# Mutating a minibinder against archaeal ribosomal protein eS6

The target was the small ribosomal subunit protein eS6 from Archaea.

Target sequence: MSGEEELTYRINVSDPRTGKTTPVQLPPDKFRPFIGLKIGDVIDGSVVGMPGYKLKITGGTDKDGFPMRPDVHGGVKVRILLSGPPGFRPKRKGERRRKTVRGNVITEDIIQVNTVITKWPEEK

Starting binder sequence: EEIIPVKIKWSGDPEDTVEVEMSKSDLERLLELMIRRFREQGNLDADVLEMLLNAVKTGKFFGDEPIYPLEPIEFTFSKKDKEVVKEALREVQ

Predicted complex (target, then binder):
Amino acid sequence: MSGEEELTYRINVSDPRTGKTTPVQLPPDKFRPFIGLKIGDVIDGSVVGMPGYKLKITGGTDKDGFPMRPDVHGGVKVRILLSGPPGFRPKRKGERRRKTVRGNVITEDIIQVNTVITKWPEEK
Amino acid sequence: EEIIPVKIKWSGDPEDTVEVEMSKSDLERLLELMIRRFREQGNLDADVLEMLLNAVKTGKFFGDEPIYPLEPIEFTFSKKDKEVVKEALREVQ
């Protein structure tokens, strides 16, 4: 067996007229047009094999399961593990908090993008 | 002065990591440099970094919750930004 499996990206396309959501899997080279776009951006449906459609980006999820936050601008992910207040001696094991911030810009680490159809081919 | 371990990773390049320990003041200086450089480029990551800088200065993360870091602060930047970030690291070291 030659060749390695490529990472695949899942694009969920929601159709508000039917209420149906259709997943589309893309290889990395076809996902590239999404990188740099943010929640709220509209992209041509040809990138998912739907020419004549327009798709609005509504969200996404990275490879670690963290969702994009629409209210946070940027693509950098910051992760910090917090302890309790000063002088804290935990009475229970594992009393720690983790905070992660991931912004609204699609990066290479996003593996799922949610979209909604905003234009259909019969419309002008 | 408190020593804060920092780990920097890159989207799309998981094998290239930077691990460094820095004082609180050096971390603040690093963040200030990166914020300035990213704003000059129109890079929205400046907004996330400004939120973190405020958290470091005030000791609160996203509102009133106090922060007491025990583990490295972890950044994952796009690989296109490596040079800006690495230059900023060199300037504060």
């Amino acid at each position: 067996m030659s060749g390695e499996e490529e990472l695949t990206y899942r694009i969920n396309v929601s159709d508000p007229r039917t209420g149906k959501t259709t997943p589309v899997q893309l290889p990395p080279d076809k996902f590239r047009p999404f990188i740099g776009l943010k929640i709220g951006d509209v992209i041509d449906g040809s990138v998912v094999g739907m020419p004549g459609y327009k798709l609005k980006i509504t969200g996404g999820t990275d490879k670690d399961g963290f969702p994009m936050r629409p209210d946070v601008h940027g693509g950098v992910k910051v992760r910090i593990l917090l302890s309790g207040p000063p002088g804290f001696r935990p009475k229970r094991k594992g009393e720690r908090r983790r905070k992660t911030v991931r912004g609204n810009v699609i990066t290479e680490d996003i593996i799922q993008v949610n979209t909604v159809i905003t234009k259909w081919p019969e419309e002008k | 002065e408190e020593i804060i371990p920092v780990k920097i990773k890159w989207s799309g390049d998981p094998e290239d990591t930077v691990e460094v320990e820095m004082s609180k003041s050096d971390l603040e200086r690093l963040l200030e440099l990166m914020i300035r450089r990213f704003r000059e480029q129109g890079n929205l990551d400046a907004d996330v970094l400004e939120m973190l800088l405020n958290a470091v200065k005030t000791g609160k993360f996203f509102g009133d919750e106090p922060i007491y870091p025990l583990e490295p602060i972890e950044f994952t930047f796009s690989k296109k930004d490596k040079e800006v970030v690495k230059e900023a690291l060199r300037e504060v070291q």

Every structure and outcome here came from comparing computational predictions, and none was measured.

## D45M

With D45M, affinity for the target was predicted to fall sharply below that of the starting design, our first reference. D45, in helix 2 of the binder, had hydrogen-bonded to the backbone of target G75 and V76 while resting against V76. The mutant could not be placed reliably on the target, plausibly because methionine cannot replace those polar contacts.

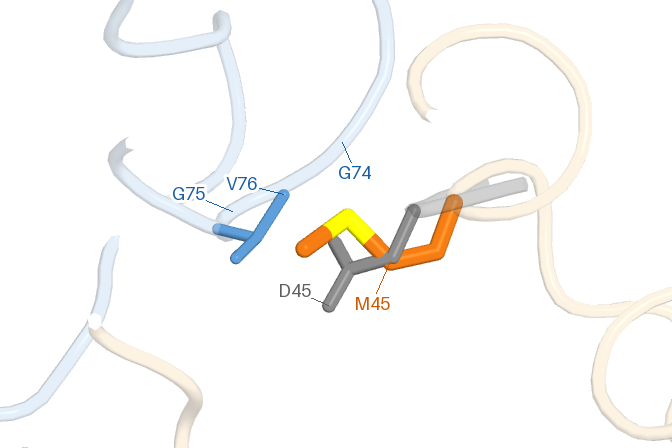
D45M overlaid on the reference pose near target G74, G75 and V76, with the old side chain gray, the new one orange and target residues blue. Here and below, any dashes link polar atoms that lie close in one sampled model; a bond that most other predictions lack is treated as absent in the text.

## S11D+F62Y

Against the reference, S11D+F62Y was modelled as the weaker binder. S11, in binder strand 1, had touched target E108 and hydrogen-bonded to D109, while binder loop residue F62 lay against target V101. No dependable pose emerged. An aspartate beside two acidic residues could be repelled, although the tyrosine may also have contributed.

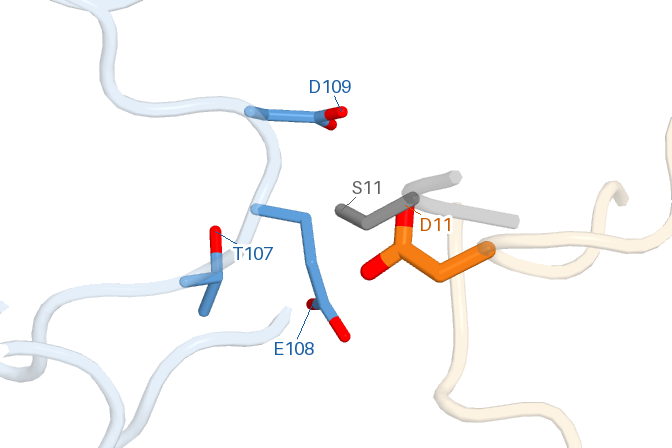
S11D beside target T107, E108 and D109.

## Y68T+E74L

Computationally, Y68T+E74L bound less well than the reference, and its placement was uncertain. Binder loop residue Y68 had covered the target loop from S83 to P86, a surface threonine is probably too small to span. E74, in binder strand 3, had made a backbone hydrogen bond with target R79. Leucine could in principle keep that bond, but the two effects were not separated.

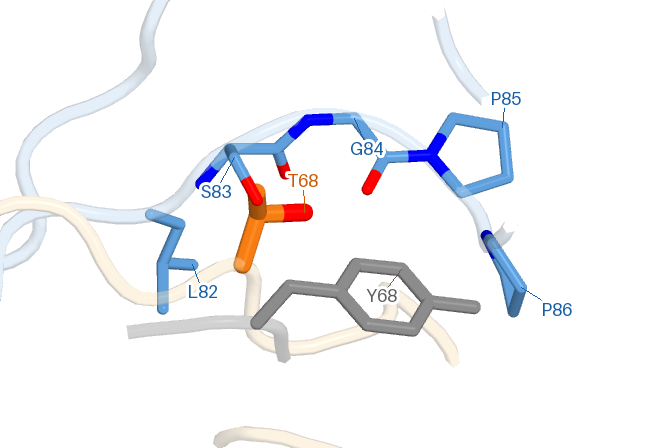
Y68T overlaid on the reference pose, with target L82 through P86.

## E65D+I67P+T76W

Introducing E65D+I67P+T76W compromised predicted affinity. In the binder loop, E65 had formed salt bridges with target R97 and K99, and I67 had touched target L82. Binder T76, in strand 3, had paired with the backbone of target K77. A shorter acid, a rigid proline or a bulky tryptophan could each disturb this arrangement, and there was no trustworthy pose to distinguish them.

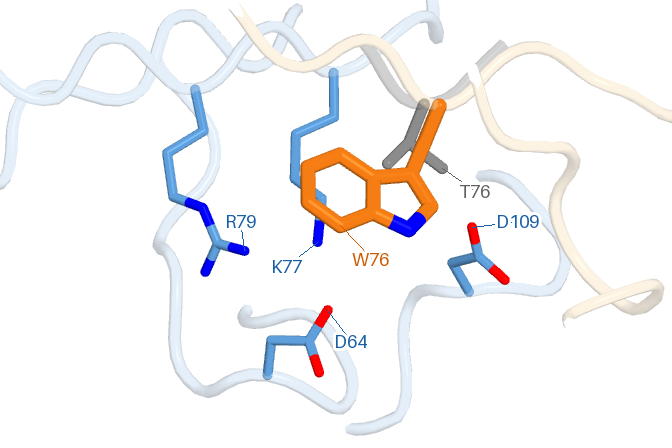
T76W with target D64, K77, R79 and D109.

## L44T+D47S+F62E

Under L44T+D47S+F62E, computed affinity hardly moved, and the starting design remained the reference. Both new helix 2 residues still touched target H73, and T44 added a hydrogen bond to the backbone of target G74. Binder position 62 exchanged packing against target V101 for a salt bridge with R69. Elsewhere, binder Y68 lost target P85 and binder L70 lost target S83, so polar gains may have offset lost packing.

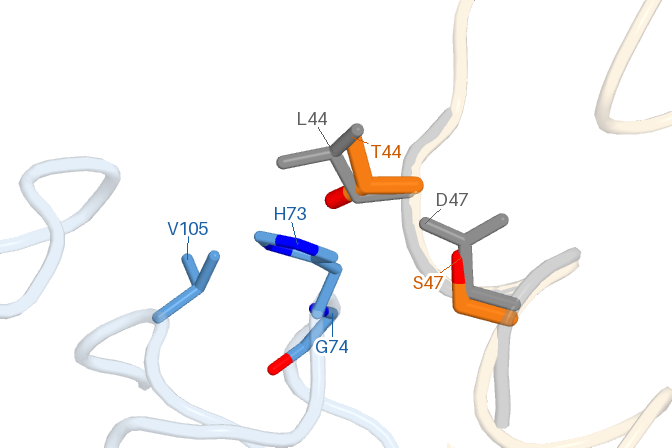
L44T and D47S near target H73, G74 and V105.

## D45N+V48F

With D45N+V48F, affinity was predicted to increase greatly, and this mutant became the reference. In helix 2, V48 had reached only target V76, whereas F48 spread across V72, V76, V78, V101 and G103. Binder N45 kept the hydrogen bond to the target G75 backbone and the packing against V76, but lost the hydrogen bond to V76.

A phenyl ring suits a valine-rich patch because it can bury nonpolar surface beyond the reach of a short side chain. That is an attractive explanation, though the gain belonged to the pair of mutations.

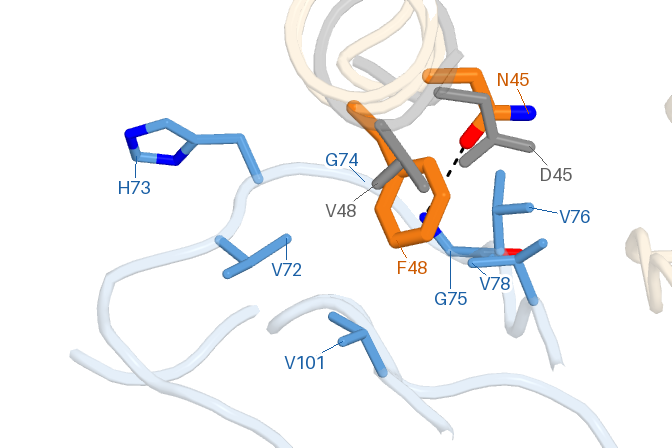
V48F and D45N against target V72 through V76, V78 and V101.

## E71H

Relative to the new reference, E71H was the stronger predicted binder, and it was carried forward. E71, in binder strand 3, had contacted target L81 and formed a salt bridge with R96. Histidine only grazed target I80 through S83, so its own contacts did not explain the gain. The benefit may have been indirect: binder P72 acquired a backbone hydrogen bond with target L81, and binder F62 reached target V78.

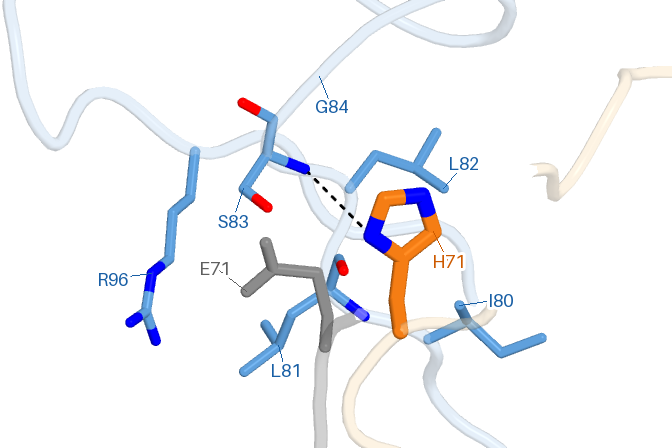
E71H alongside target I80 through G84 and R96.

## G12E+E74I+T76H

In the calculation, G12E+E74I+T76H bound comparably to the reference and was not retained. Binder positions 74 and 76 kept their backbone bonds to target R79 and K77, with isoleucine packing against R79 in place of a salt bridge. Binder loop residue G12 had skimmed target E108 and D109, whereas E12 touched target K63 and approached the like charge of target D64.

Binder S11 lost its hold on target E108 and D109. New contacts may have compensated, from binder I67 to target L82 and from the binder K79 backbone to target E108.

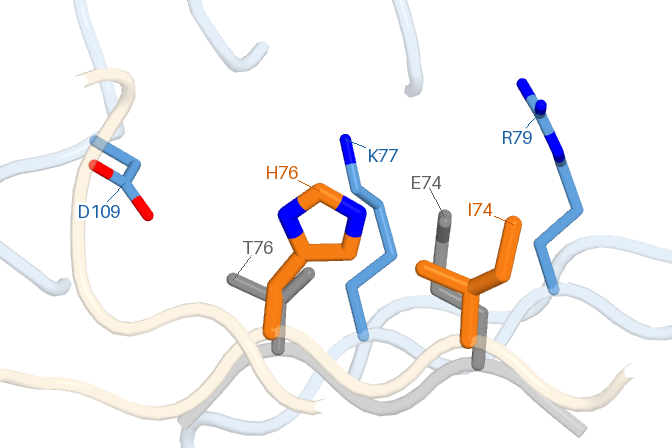
T76H and E74I with target K77, R79 and D109.

## S11K+P66I

Once introduced, S11K+P66I lowered modelled affinity despite adding contacts. Where binder S11 had hydrogen-bonded to target D109, lysine formed a salt bridge and added hydrogen bonds to target T107 and the G75 backbone. It also came close to the positive charge of target R102. In the binder loop, I66 settled against target I80 and L82, where proline had made only glancing contact.

Meanwhile, backbone bonds disappeared between binder F48 and target H73, and between binder P72 and target L81. Those losses and the charge repulsion may have outweighed the additions.

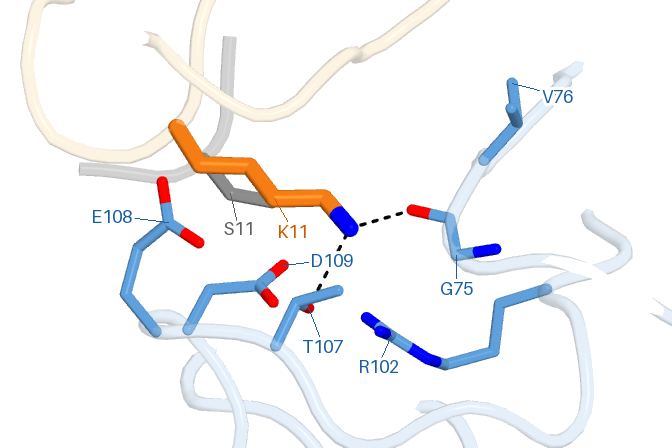
S11K among target G75, V76, R102 and T107 through D109.

## N45R

Under N45R, predicted affinity dropped steeply, and no convincing pose remained. Binder N45 had hydrogen-bonded to the target G75 backbone and sat against V76. Arginine can donate hydrogen bonds too, so polarity alone seemed insufficient. Taken with the earlier methionine, this suggested that a long side chain fits poorly so near the target backbone.

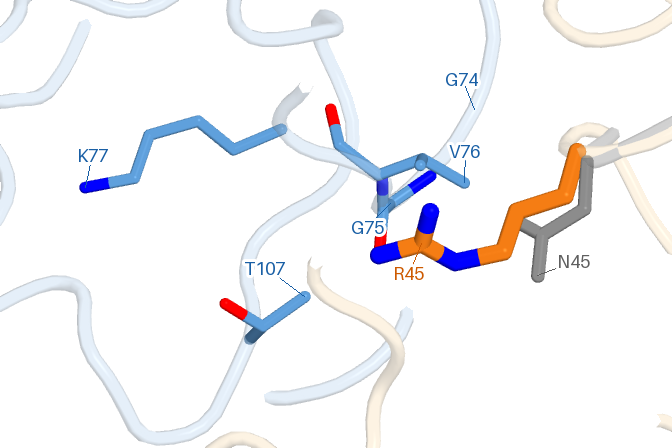
N45R overlaid on the reference pose, near target G74 through K77 and T107.

## E65P+P72E

With E65P+P72E, affinity was expected to stay about level, and the reference stood. Proline at binder loop position 65 removed the salt bridge to target K99, while E72 in strand 3 preserved both the backbone bond and the packing with target L81. Among other adjustments, binder H71 gained a hydrogen bond to target R96, and binder D47 left target H73. The salt bridge from position 65 appeared dispensable in this setting.

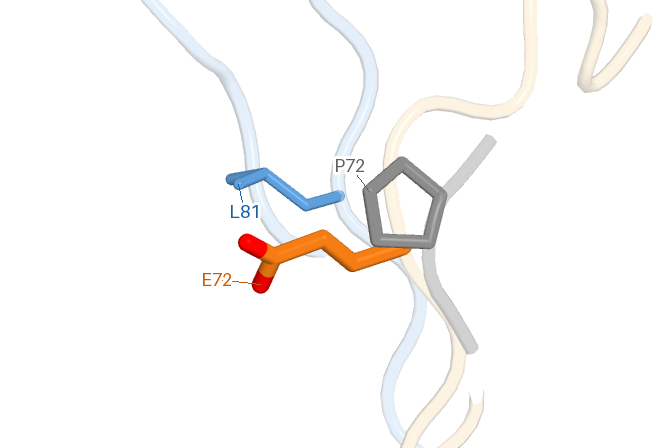
P72E next to target L81.

## S11H+N45V

Compared with the reference, S11H+N45V was predicted to be a much weaker binder, with no well-defined placement. The mutations replaced the binder side chains that had hydrogen-bonded to target D109 and the G75 backbone, respectively. Valine is compact, but its side chain cannot hydrogen-bond, which fitted a need for polarity at position 45. The larger histidine at 11 could also have been costly.

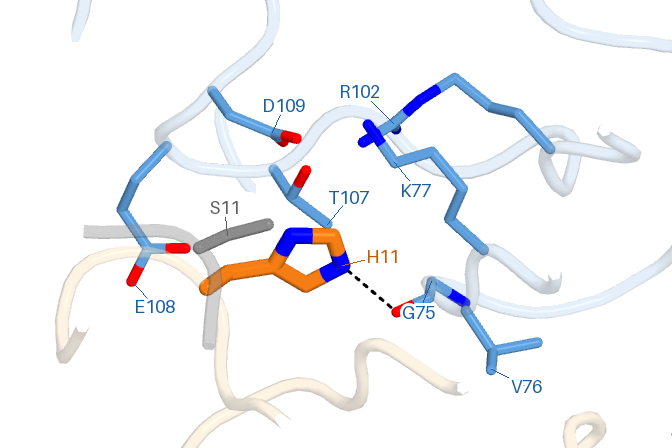
S11H with target G75 through K77, R102 and T107 through D109.

## S11Q+G12I+F61W

Computationally, S11Q+G12I+F61W bound far less favorably than the reference, and its pose was unresolved. Binder S11 and, marginally, G12 had met target E108 and D109, while binder loop residue F61 nestled among target V78, I80, K99 and V101. All three replacements added bulk, and losing glycine also restricts the backbone. Crowding was therefore plausible, but could not be assigned to one site.

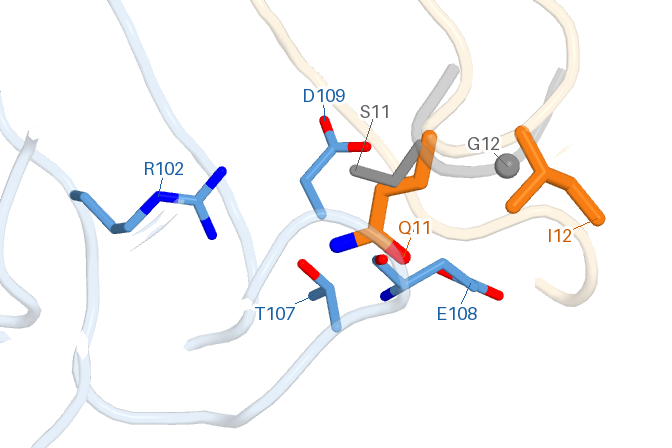
S11Q and G12I overlaid on the reference pose, near target R102 and T107 through D109.

## P69S+F77L

Introducing P69S+F77L roughly conserved computed affinity, so the reference was unchanged. Binder loop residue P69 had only brushed target G84 and P85, and serine found no consistent partner. In strand 3, L77 lay against target V76 as phenylalanine had, suggesting that another hydrophobic side chain could serve. The binder also shifted, bringing its M51 onto target H73 and its F62 onto target D71 and I80, while its S11 and L44 lost packing.

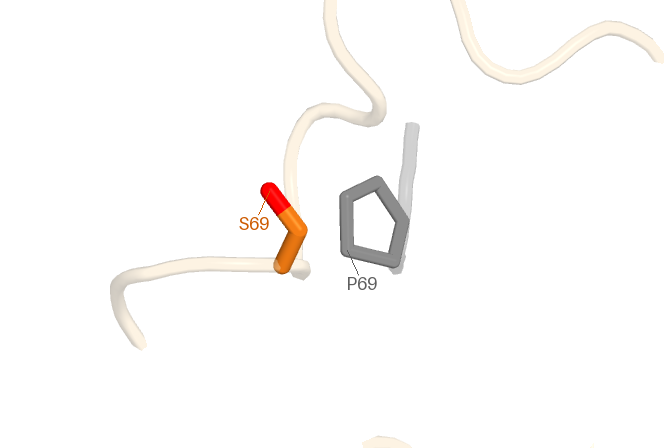
P69S with the old binder overlaid on the new pose and no target residue near enough to draw.

## D47L+H71Y+F77R

Under D47L+H71Y+F77R, modelled affinity fell a long way, and the binder had no reliable position. Its D47 had touched target H73, its H71 had skirted target I80 through S83, and its F77 had rested on target V76. Putting a charged arginine against that valine was a plausible liability, although either accompanying mutation could have shared the blame.

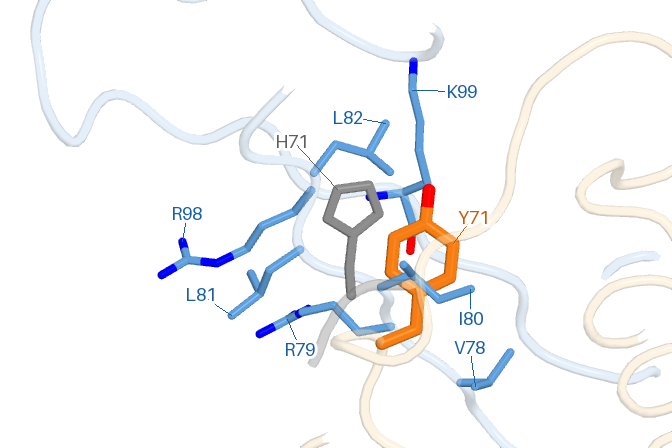
H71Y overlaid on the reference pose, with target V78 through L82, R98 and K99.

## K9Y+N45D

With K9Y+N45D, affinity was predicted to decrease greatly. Binder position 9, in strand 1, made no persistent target contact before or after. The restored D45 hydrogen-bonded to the backbone of both target G75 and V76, but binder D47 and F48 lost their contacts with target H73, including the F48 backbone bond.

Gains elsewhere, such as binder L52 against target V78, apparently did not compensate. Neutral asparagine may seat the F48-bearing helix better than aspartate does, though an indirect effect of K9Y could not be excluded.

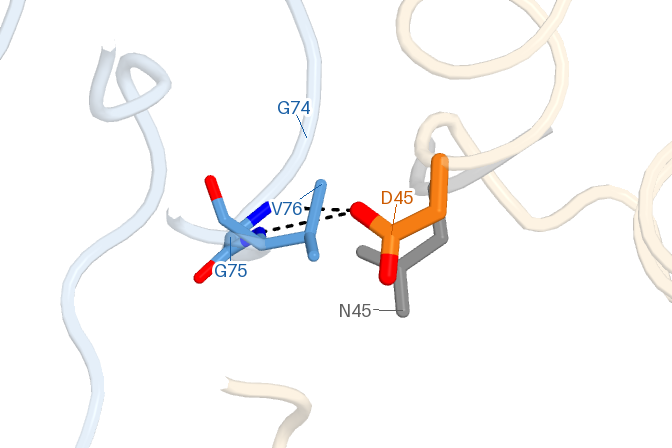
N45D beside target G74, G75 and V76.

## H71E+P72Y+E74Q

Against the reference, H71E+P72Y+E74Q was modelled as the stronger binder and was kept. All three mutations lay in binder strand 3. E71 recovered its salt bridge to target R96, packed against L81 and S83, and made a backbone bond with L81. Y72 retained proline's backbone bond and packing with target L81. Q74 gave up the salt bridge to target R79 but kept the backbone pairing, and binder I73 gained contact with target V78.

Since replacing E71 alone had helped earlier, the value of glutamate there probably depended on its neighbors. Removing proline may have let the strand pair more comfortably, but no mutant isolated that effect.

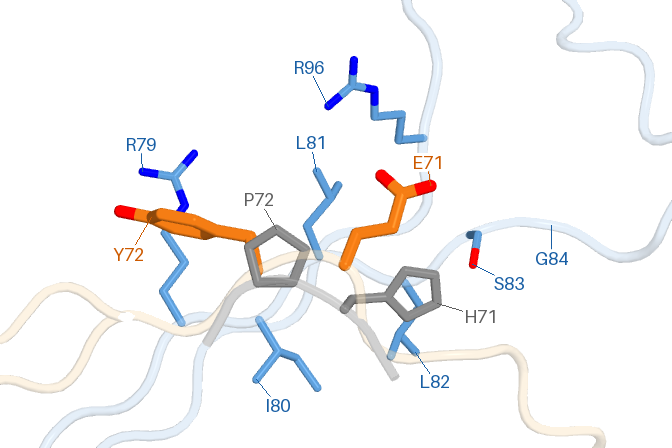
H71E and P72Y along target R79 through G84, with R96.

## What this target wants from a binder

The best design carried D45N+V48F+P72Y+E74Q, with position 71 back at its original glutamate. It was predicted to bind far better than the starting design, through a confidently modelled interface.

Final binder sequence: EEIIPVKIKWSGDPEDTVEVEMSKSDLERLLELMIRRFREQGNLNADFLEMLLNAVKTGKFFGDEPIYPLEYIQFTFSKKDKEVVKEALREVQ

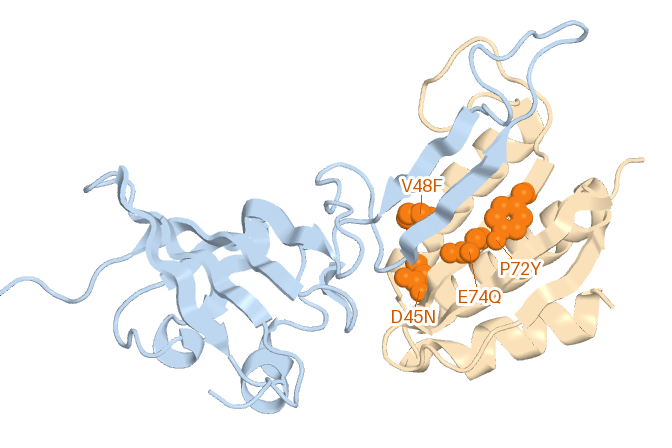
The final complex, with the target pale blue, the binder pale orange and side chains that differ from the start as orange spheres.

The predictions favored a binder that combined strand pairing with hydrophobic cover. Binder strand 3 bonded to the backbone of target K77, R79 and L81 through positions 76, 74, 72 and 71. Side chains at 72, 74 and 76 could vary without breaking that pairing, while binder I73, F75 and F77 supplied nonpolar contact with target I80, V78 and V76. Leucine also appeared acceptable at 77, and the choice between histidine and glutamate at 71 seemed to depend on context.

In helix 2, the favored pair was an aromatic F48 over the target's valine patch and a compact, neutral N45 bonded to the target G75 backbone. Around this core, the best design kept a small polar S11 beside target E108 and D109, and aromatic loop residues at 61, 62 and 68.

The predictions argued most directly against long side chains at binder position 45. Less certainly, because the mutations came in groups, they disfavored valine or a return to aspartate at 45, charged or larger residues at 11, tryptophan at 61, threonine at 68 and arginine at 77. Extra salt bridges did not reliably improve predicted affinity, and preserving backbone pairing and hydrophobic packing looked the safer priority.